The target was hydrogenase maturation factor HybG from Pseudomonadota.

Target sequence: MCIGIPGKVTAVGRDSLQLATADVGGIAVKINISLIDEDDPQALIGQWVLIHVGFAMSLIDEEAALETLAALENMRTVGSAGAEY

Starting antibody Fv, numbered sequentially along each chain: VH: EVQLLESGGGLVQPGGSLRLSCAASGFTFDFDFASWVRQAPGKGLEWVSSILWDGSNTYYADSVKGRFTISRDNSKNTLYLQMNSLRAEDTAVYYCARVYIGRSPKYSGLIVWGQGTTVTVSS VL: QAVLTQPASLSASPGASASLTCTLRSGLRVRGQFIYWYQQKPGSPPQYLLRYRSDSSKQQGSGVPSRFSGSKDASANAGILLISGLQSEDEADYYCMILHFFLFVFGGGTKLTVL

Backbone model:
């Protein structure tokens, strides 16, 4: 699926190709930032990204990230009850 | 020098099938993903399909889902697009592209394009 | 809803500059994105002009004159193609593109008229 999972970048390496660390729902995951890195990778710390297949695909606003996480959590908690599906 | 060459275009009737190929020469990437992009006469550029480096993930535009299948043969460095149930709206020049995503920052996001192959779907 | 938005048309005089914008939809940020730019003249395939992520991470296409340059306007959430010293041969369609979830996402294109 083309739906990215939001994560908040918590650590980066020394260059753009080193794996960064993102917090995804309280779990630390390694991600590749080569597709979104800029002049100062350290400036990515605290930023929200969409993650797909272990890559950071794009930066997103915190509001958009939190809305997406809330929507994903609602789908997990409601889907088993068959609310509309 | 890196080159991509598309082939397999032609004239086909609605409902027919074609298989496009895209052979790569002259480069080696650690990782890449590959895509087909098309342009209908008088229209803008439209992404069609993508496939990741190992074939594990494939992606399709809604307009072609269920009719087109992207594949790759890494031993032959060749990308394919199987097009079934063709419609007049599929008439376009089809380009292949390879996008480098590797450990070298100077090449990350580098895109190599083919020159295109023309598909015409007409009675 | 479109991921990338470009104005449909733009006019400018020979010798002037044109600034073509490519705006990302709400919720996505232009920061961190390579913005790819293509030029297409009638009857010809699109031609790669350049890509721009930052001043330290950019690439000019082979043979593309230096009067074509990329930049970004973060407050507008947009990539920008600047064409300075406009010439009549710059009259063309211009497309922006980003790589998004391994997809090529194109803008609708801007028709630049040089009069």

All structures and binding changes described here were predicted by computation, and none was measured.

The first variant carried light-chain F34Y, and its predicted binding was about the same as that of the starting design. The phenylalanine in CDR-L1 had no consistent partner, whereas tyrosine formed a hydrogen bond to target E38. Meanwhile, light-chain G32 lost its hydrogen bond to E38, and light-chain R53 lost one to the backbone of target D37. The gain and losses may have cancelled, and the edit was not kept.

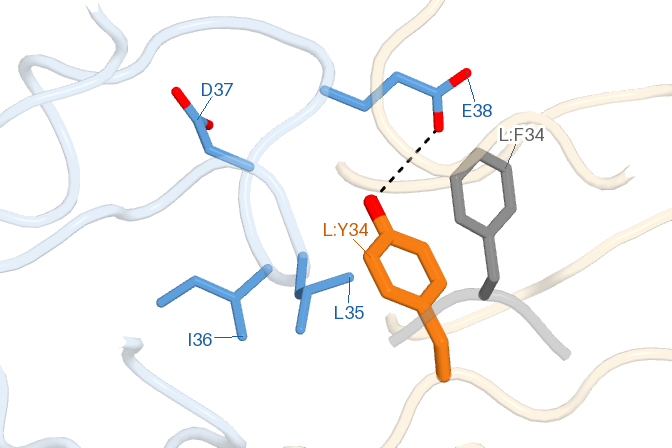
Light-chain F34Y beside target L35, I36, D37 and E38, with the old side chain gray, the new one orange and target residues blue. Dashes in these pictures mark polar contacts in a single prediction; only those that persist from model to model count as bonds in the text.

Heavy-chain R103Y, in CDR-H3, left predicted binding essentially unchanged. Arginine had only grazed target L17, while the tyrosine ring rested against it, a reasonable pairing with leucine. Heavy-chain S108 also gained a hydrogen bond to target S34. The added contacts brought no evident advantage, so the starting design stayed in place.

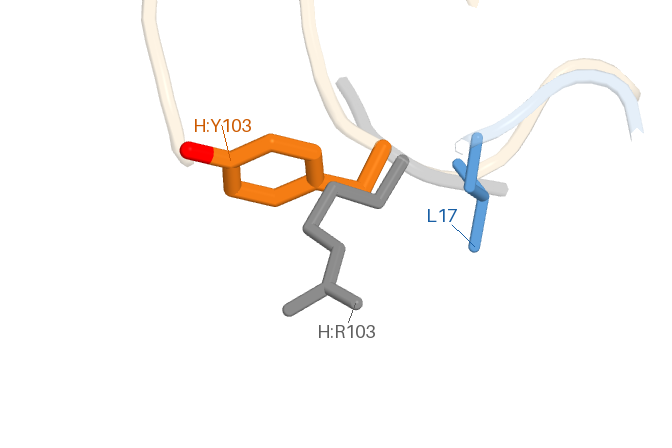
Heavy-chain R103Y with target L17.

With light-chain G32P, predicted binding was far weaker. The backbone of this CDR-L1 glycine had made a hydrogen bond to target E38, and the variant could not be placed reliably on the target. Proline lacks an amide hydrogen and restricts backbone geometry, either of which could have disturbed the loop. The edit was discarded.

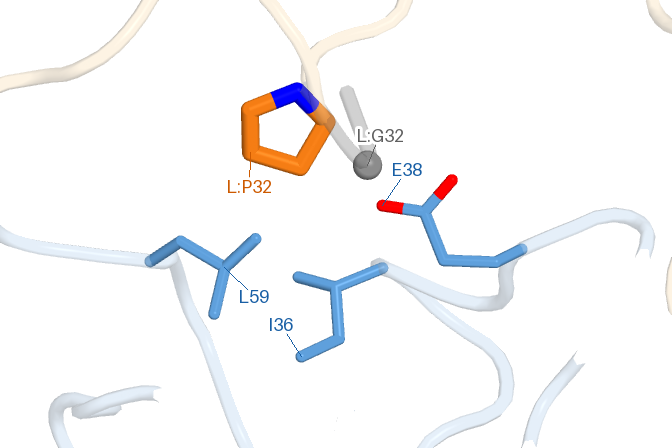
Light-chain G32P with target I36, E38 and L59.

Heavy-chain N57H and light-chain Q33E together made predicted binding far stronger. In CDR-H2, histidine packed against target V53, which the smaller asparagine had hardly reached. In CDR-L1, glutamine had brushed target M57 and S58, and glutamate brushed only S58.

The antibody also shifted on the target. Heavy-chain I101 gained a backbone hydrogen bond to target N32, heavy-chain P105 met target S16, and heavy-chain S108 formed a hydrogen bond to target D37. In exchange, heavy-chain L52 and Y59 lost packing contacts. Closer engagement of CDR-H3 may explain the improvement, although neither edit could be credited alone. This variant became the best design so far.

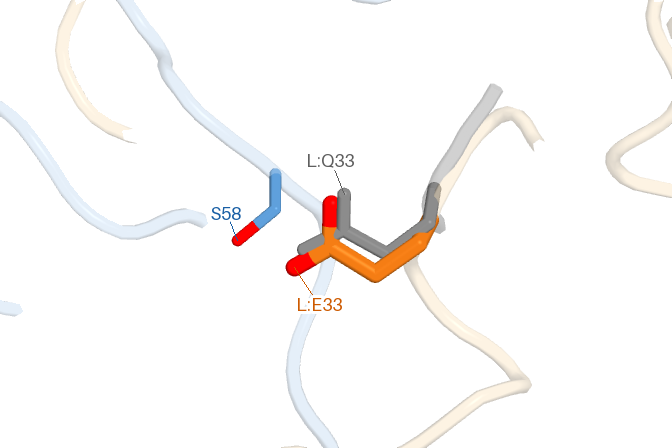
Light-chain Q33E near target S58, with the earlier binder superimposed on the new pose.

The pairing of heavy-chain R103S with light-chain F102I gave much weaker predicted binding than the best design so far. The arginine had only skimmed target residues S16 through L19, but the CDR-L3 phenylalanine had lain against target L35, H52, V53, F55 and M57. No dependable arrangement emerged for the variant. A branched isoleucine may fit that broad, mostly hydrophobic surface poorly, though the effects of the two edits could not be separated. Both were dropped.

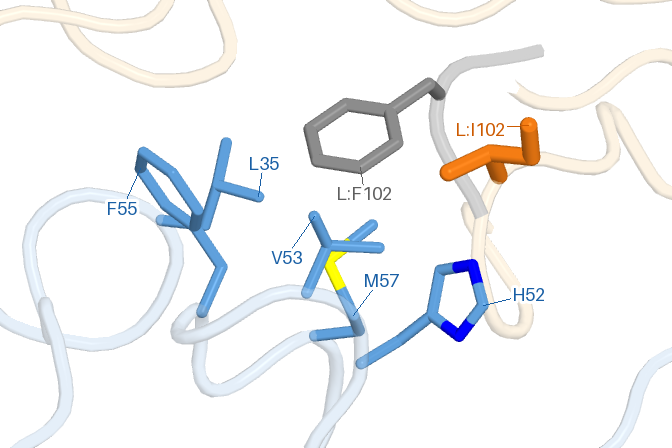
Light-chain F102I among target L35, H52, V53, F55 and M57.

When heavy-chain W53V was combined with heavy-chain R103E, predicted binding weakened sharply. The CDR-H2 tryptophan had packed against target F55, while the much smaller valine found no lasting contact. Glutamate settled against target S16, but CDR-H3 lost its hydrogen bonds to target N32 and D37, along with the contact between heavy-chain P105 and S16. The missing aromatic pairing, the charge reversal or both could have been responsible, and neither edit was retained.

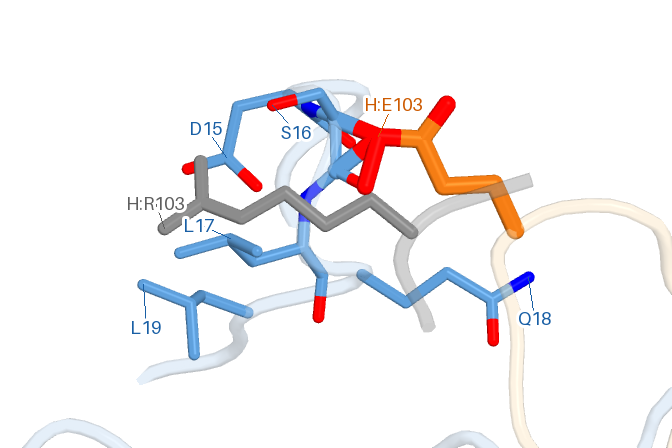
Heavy-chain R103E alongside target D15, S16, L17, Q18 and L19.

Light-chain R53Y, in CDR-L2, produced far weaker predicted binding. Arginine had done several jobs here: it hydrogen-bonded to the backbone of target I36 and D37, packed against I36 and L59, and formed a salt bridge with E38. The tyrosine variant had no well-defined bound position. A rigid, neutral ring presumably could not supply the same combination of reach, hydrogen-bond donors and positive charge, and arginine stayed.

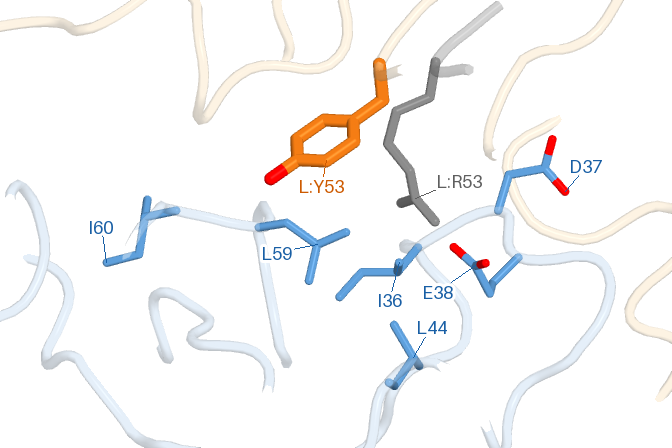
Light-chain R53Y with target I36, D37, E38, L44, L59 and I60.

A variant with heavy-chain P105Q and light-chain F102L roughly matched the best design so far in predicted binding. Glutamine preserved the proline's contact with target Q18 and added hydrogen bonds to D37 and the backbone of E38. Leucine kept only target M57 from the phenylalanine's wide footprint. Elsewhere, heavy-chain F33 and light-chain F34 gained packing against target L35, while some hydrogen bonds disappeared, including that from heavy-chain S108 to target D37. The new contacts may have compensated for the smaller side chain, so leucine was not shown to be harmless alone. Neither edit was carried forward.

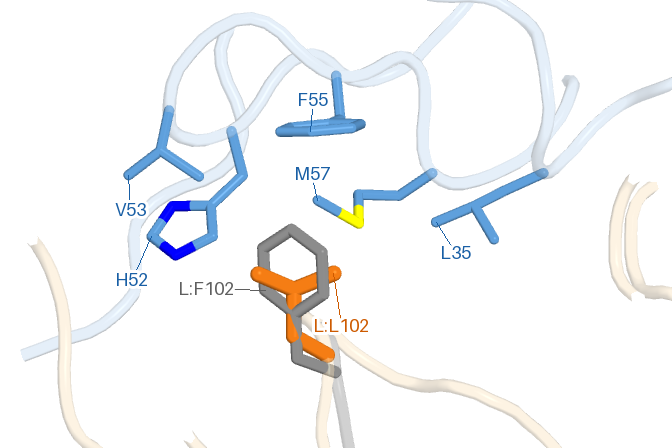
Light-chain F102L among target L35, H52, V53, F55 and M57.

Light-chain L103Q strengthened predicted binding. This CDR-L3 leucine had rested on target M1, whereas glutamine made only a glancing contact with C2. Heavy-chain Y59, however, regained its packing against target C2. A polar side chain may have let the target's N-terminus settle more favorably, but the glutamine's own contacts did not explain the gain. The edit joined the best design so far.

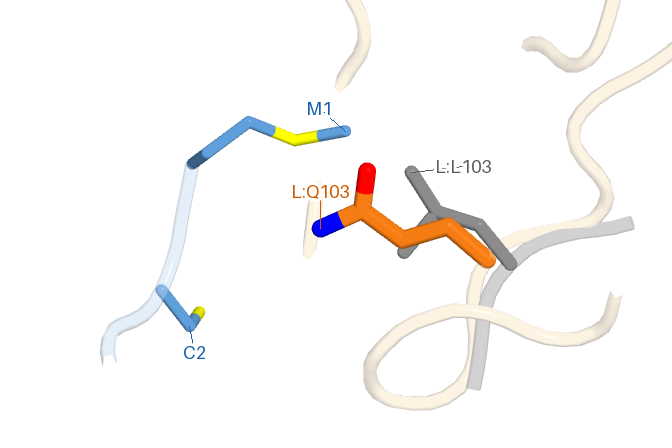
Light-chain L103Q near target M1 and C2.

After heavy-chain S108E, predicted binding was much weaker. The CDR-H3 serine had sat against target D37, and glutamate held no stable contact. The binder shifted, gaining some contacts through heavy-chain L52 and light-chain R29 but losing the backbone hydrogen bonds from heavy-chain I101 to target N32 and from light-chain G32 to target L59. A longer, negatively charged side chain beside an aspartate plausibly caused repulsion or crowding. Serine was retained.

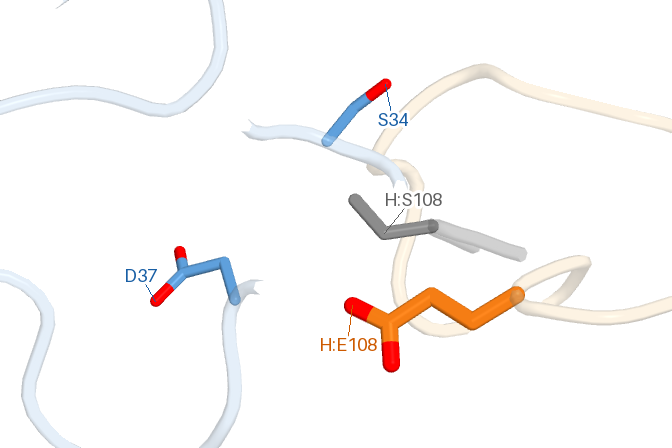
Heavy-chain S108E with target S34 and D37.

Combining heavy-chain Y59F with light-chain R53N greatly weakened predicted binding. The CDR-H2 tyrosine had packed against target C2 and hydrogen-bonded to H52; phenylalanine, lacking the hydroxyl, scarcely touched either. The short, neutral asparagine only brushed target D37 and E38, giving up the arginine's salt bridge, hydrogen bonds and packing. Each edit removed polar interactions, so the loss could not be assigned to just one. The pair was rejected.

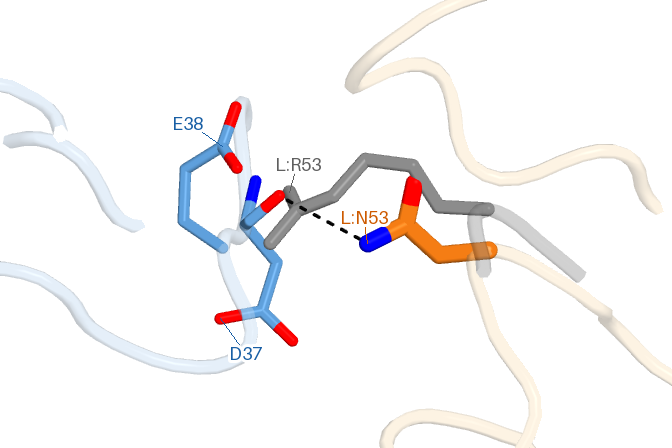
Light-chain R53N near target D37 and E38, with the earlier binder superimposed on the new pose.

For light-chain F102R, predicted binding was far weaker. The phenylalanine had covered target L35, H52, V53, F55 and M57, and with arginine there was no convincing model of the complex. Because this edit came alone, it tied the loss directly to the position. Placing a charge against a largely nonpolar patch, with no acidic partner among those residues, was the likely cost. The edit was set aside.

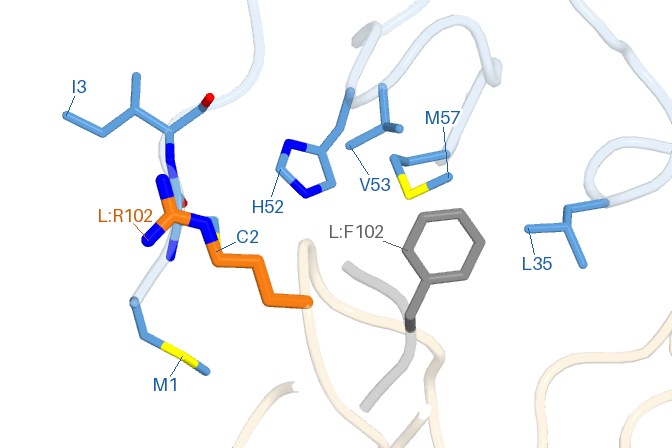
Light-chain F102R overlaid on the earlier design's pose, with target M1, C2, I3, L35, H52, V53 and M57.

Light-chain G32N together with light-chain L99M led to weaker predicted binding. Asparagine packed against target L59 and I60 and hydrogen-bonded to D61, but these contacts replaced the glycine's backbone-to-backbone bond with L59. In CDR-L3, methionine touched the target only lightly, as leucine had. Heavy-chain I101 also lost its bond to target N32. The backbone bonds may have been worth more than the new contacts, though a cost from methionine could not be excluded. Neither edit was kept.

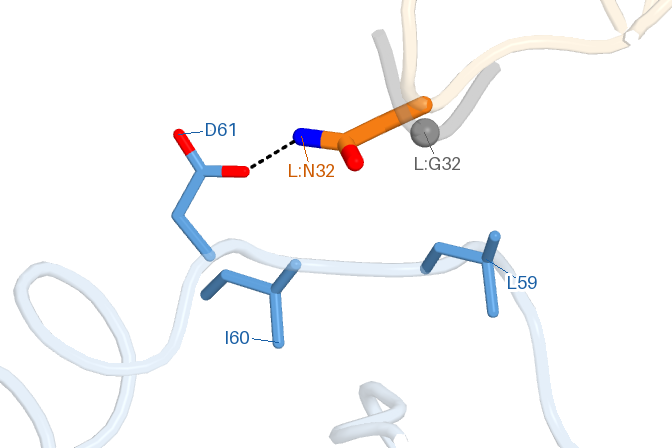
Light-chain G32N beside target L59, I60 and D61.

Light-chain F101H made predicted binding much weaker. This CDR-L3 phenylalanine had joined target C2, I3 and G4 with H52 and M57 in a single packed cluster, and the variant's placement was uncertain. Histidine is also aromatic, but it is smaller and more polar, which suggested that the site depended on hydrophobicity as well as a flat ring. Phenylalanine remained.

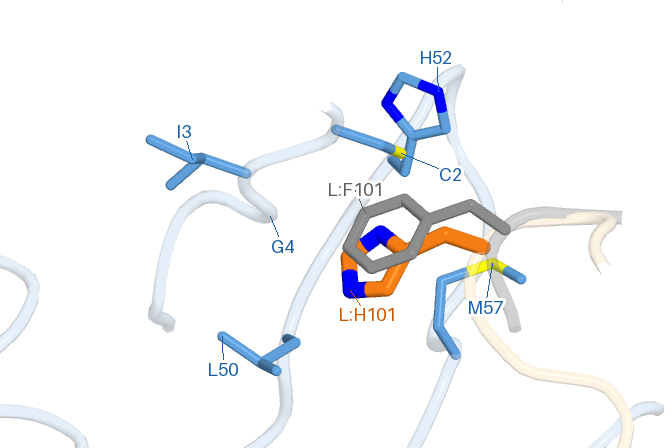
Light-chain F101H among target C2, I3, G4, L50, H52 and M57.

With light-chain S56G, in CDR-L2, predicted binding was stronger. Serine and glycine made the same backbone-to-backbone hydrogen bond with target D39, so the local contacts did not account for the difference. Elsewhere, heavy-chain S108 gained a hydrogen bond to target Q18. Glycine's conformational freedom may have allowed a more comfortable fit, and the edit was adopted.

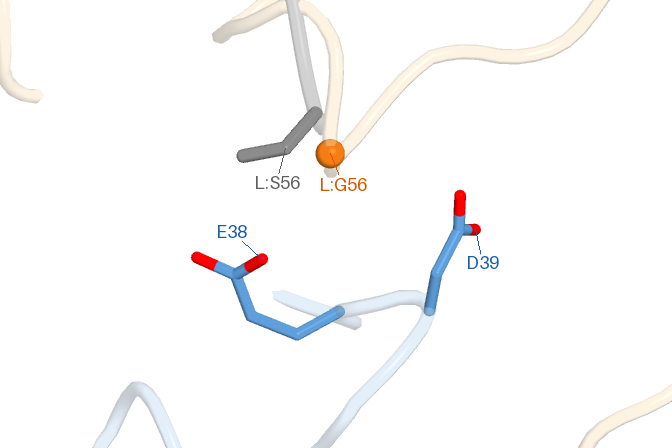
Light-chain S56G with target E38 and D39.

That variant was the best overall. It carried heavy-chain N57H and light-chain Q33E, S56G and L103Q. Its interface was modelled with confidence, and its predicted binding was far stronger than that of the starting design.

Final sequence: VH: EVQLLESGGGLVQPGGSLRLSCAASGFTFDFDFASWVRQAPGKGLEWVSSILWDGSHTYYADSVKGRFTISRDNSKNTLYLQMNSLRAEDTAVYYCARVYIGRSPKYSGLIVWGQGTTVTVSS VL: QAVLTQPASLSASPGASASLTCTLRSGLRVRGEFIYWYQQKPGSPPQYLLRYRSDGSKQQGSGVPSRFSGSKDASANAGILLISGLQSEDEADYYCMILHFFQFVFGGGTKLTVL

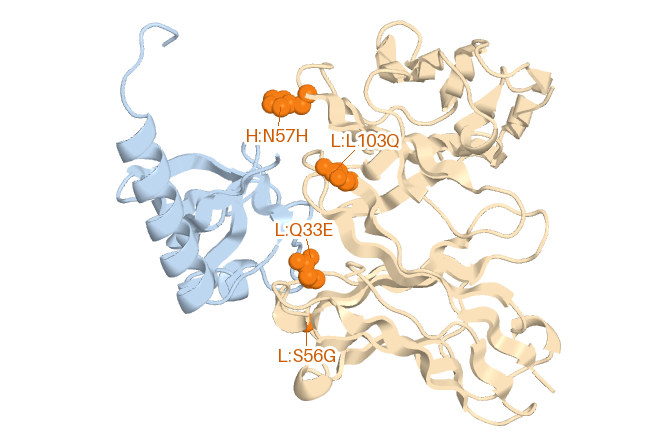
The whole final complex, with the target pale blue, the binder pale orange and the side chains that differ from the start shown as orange spheres.

Taken together, the predictions favored large hydrophobic side chains against the target's N-terminus and the surface formed by H52, V53, F55 and M57. Light-chain F101 and F102 carried this part of the interface, and a polar or charged replacement was very costly in each case. Leucine at light-chain position 102 was tolerated in the one variant that also had heavy-chain P105Q. Heavy-chain W53, H57 and Y59 added rings against the same region, although each was varied only alongside another edit.

Along the target's acidic D37 to D39 loop, the predictions favored a long, positively charged hydrogen-bond donor at light-chain R53, with small residues at light-chain G56 and heavy-chain S108. Light-chain R29 and R31 supplied further positive charge in salt bridges to target D61. Backbone hydrogen bonds completed the modelled fit, linking light-chain G32 to target L59, heavy-chain I101 to target N32 and S34, and heavy-chain G102 to S34.

The changes to avoid were an acidic side chain at heavy-chain position 108, loss of the light-chain R53 arginine, polar substitutes for the CDR-L3 phenylalanines, and replacements for light-chain G32 that disturbed its backbone bonding. Extra contacts alone did not ensure stronger predicted binding; the favored designs kept the aromatic packing, complementary charge and backbone hydrogen bonds together.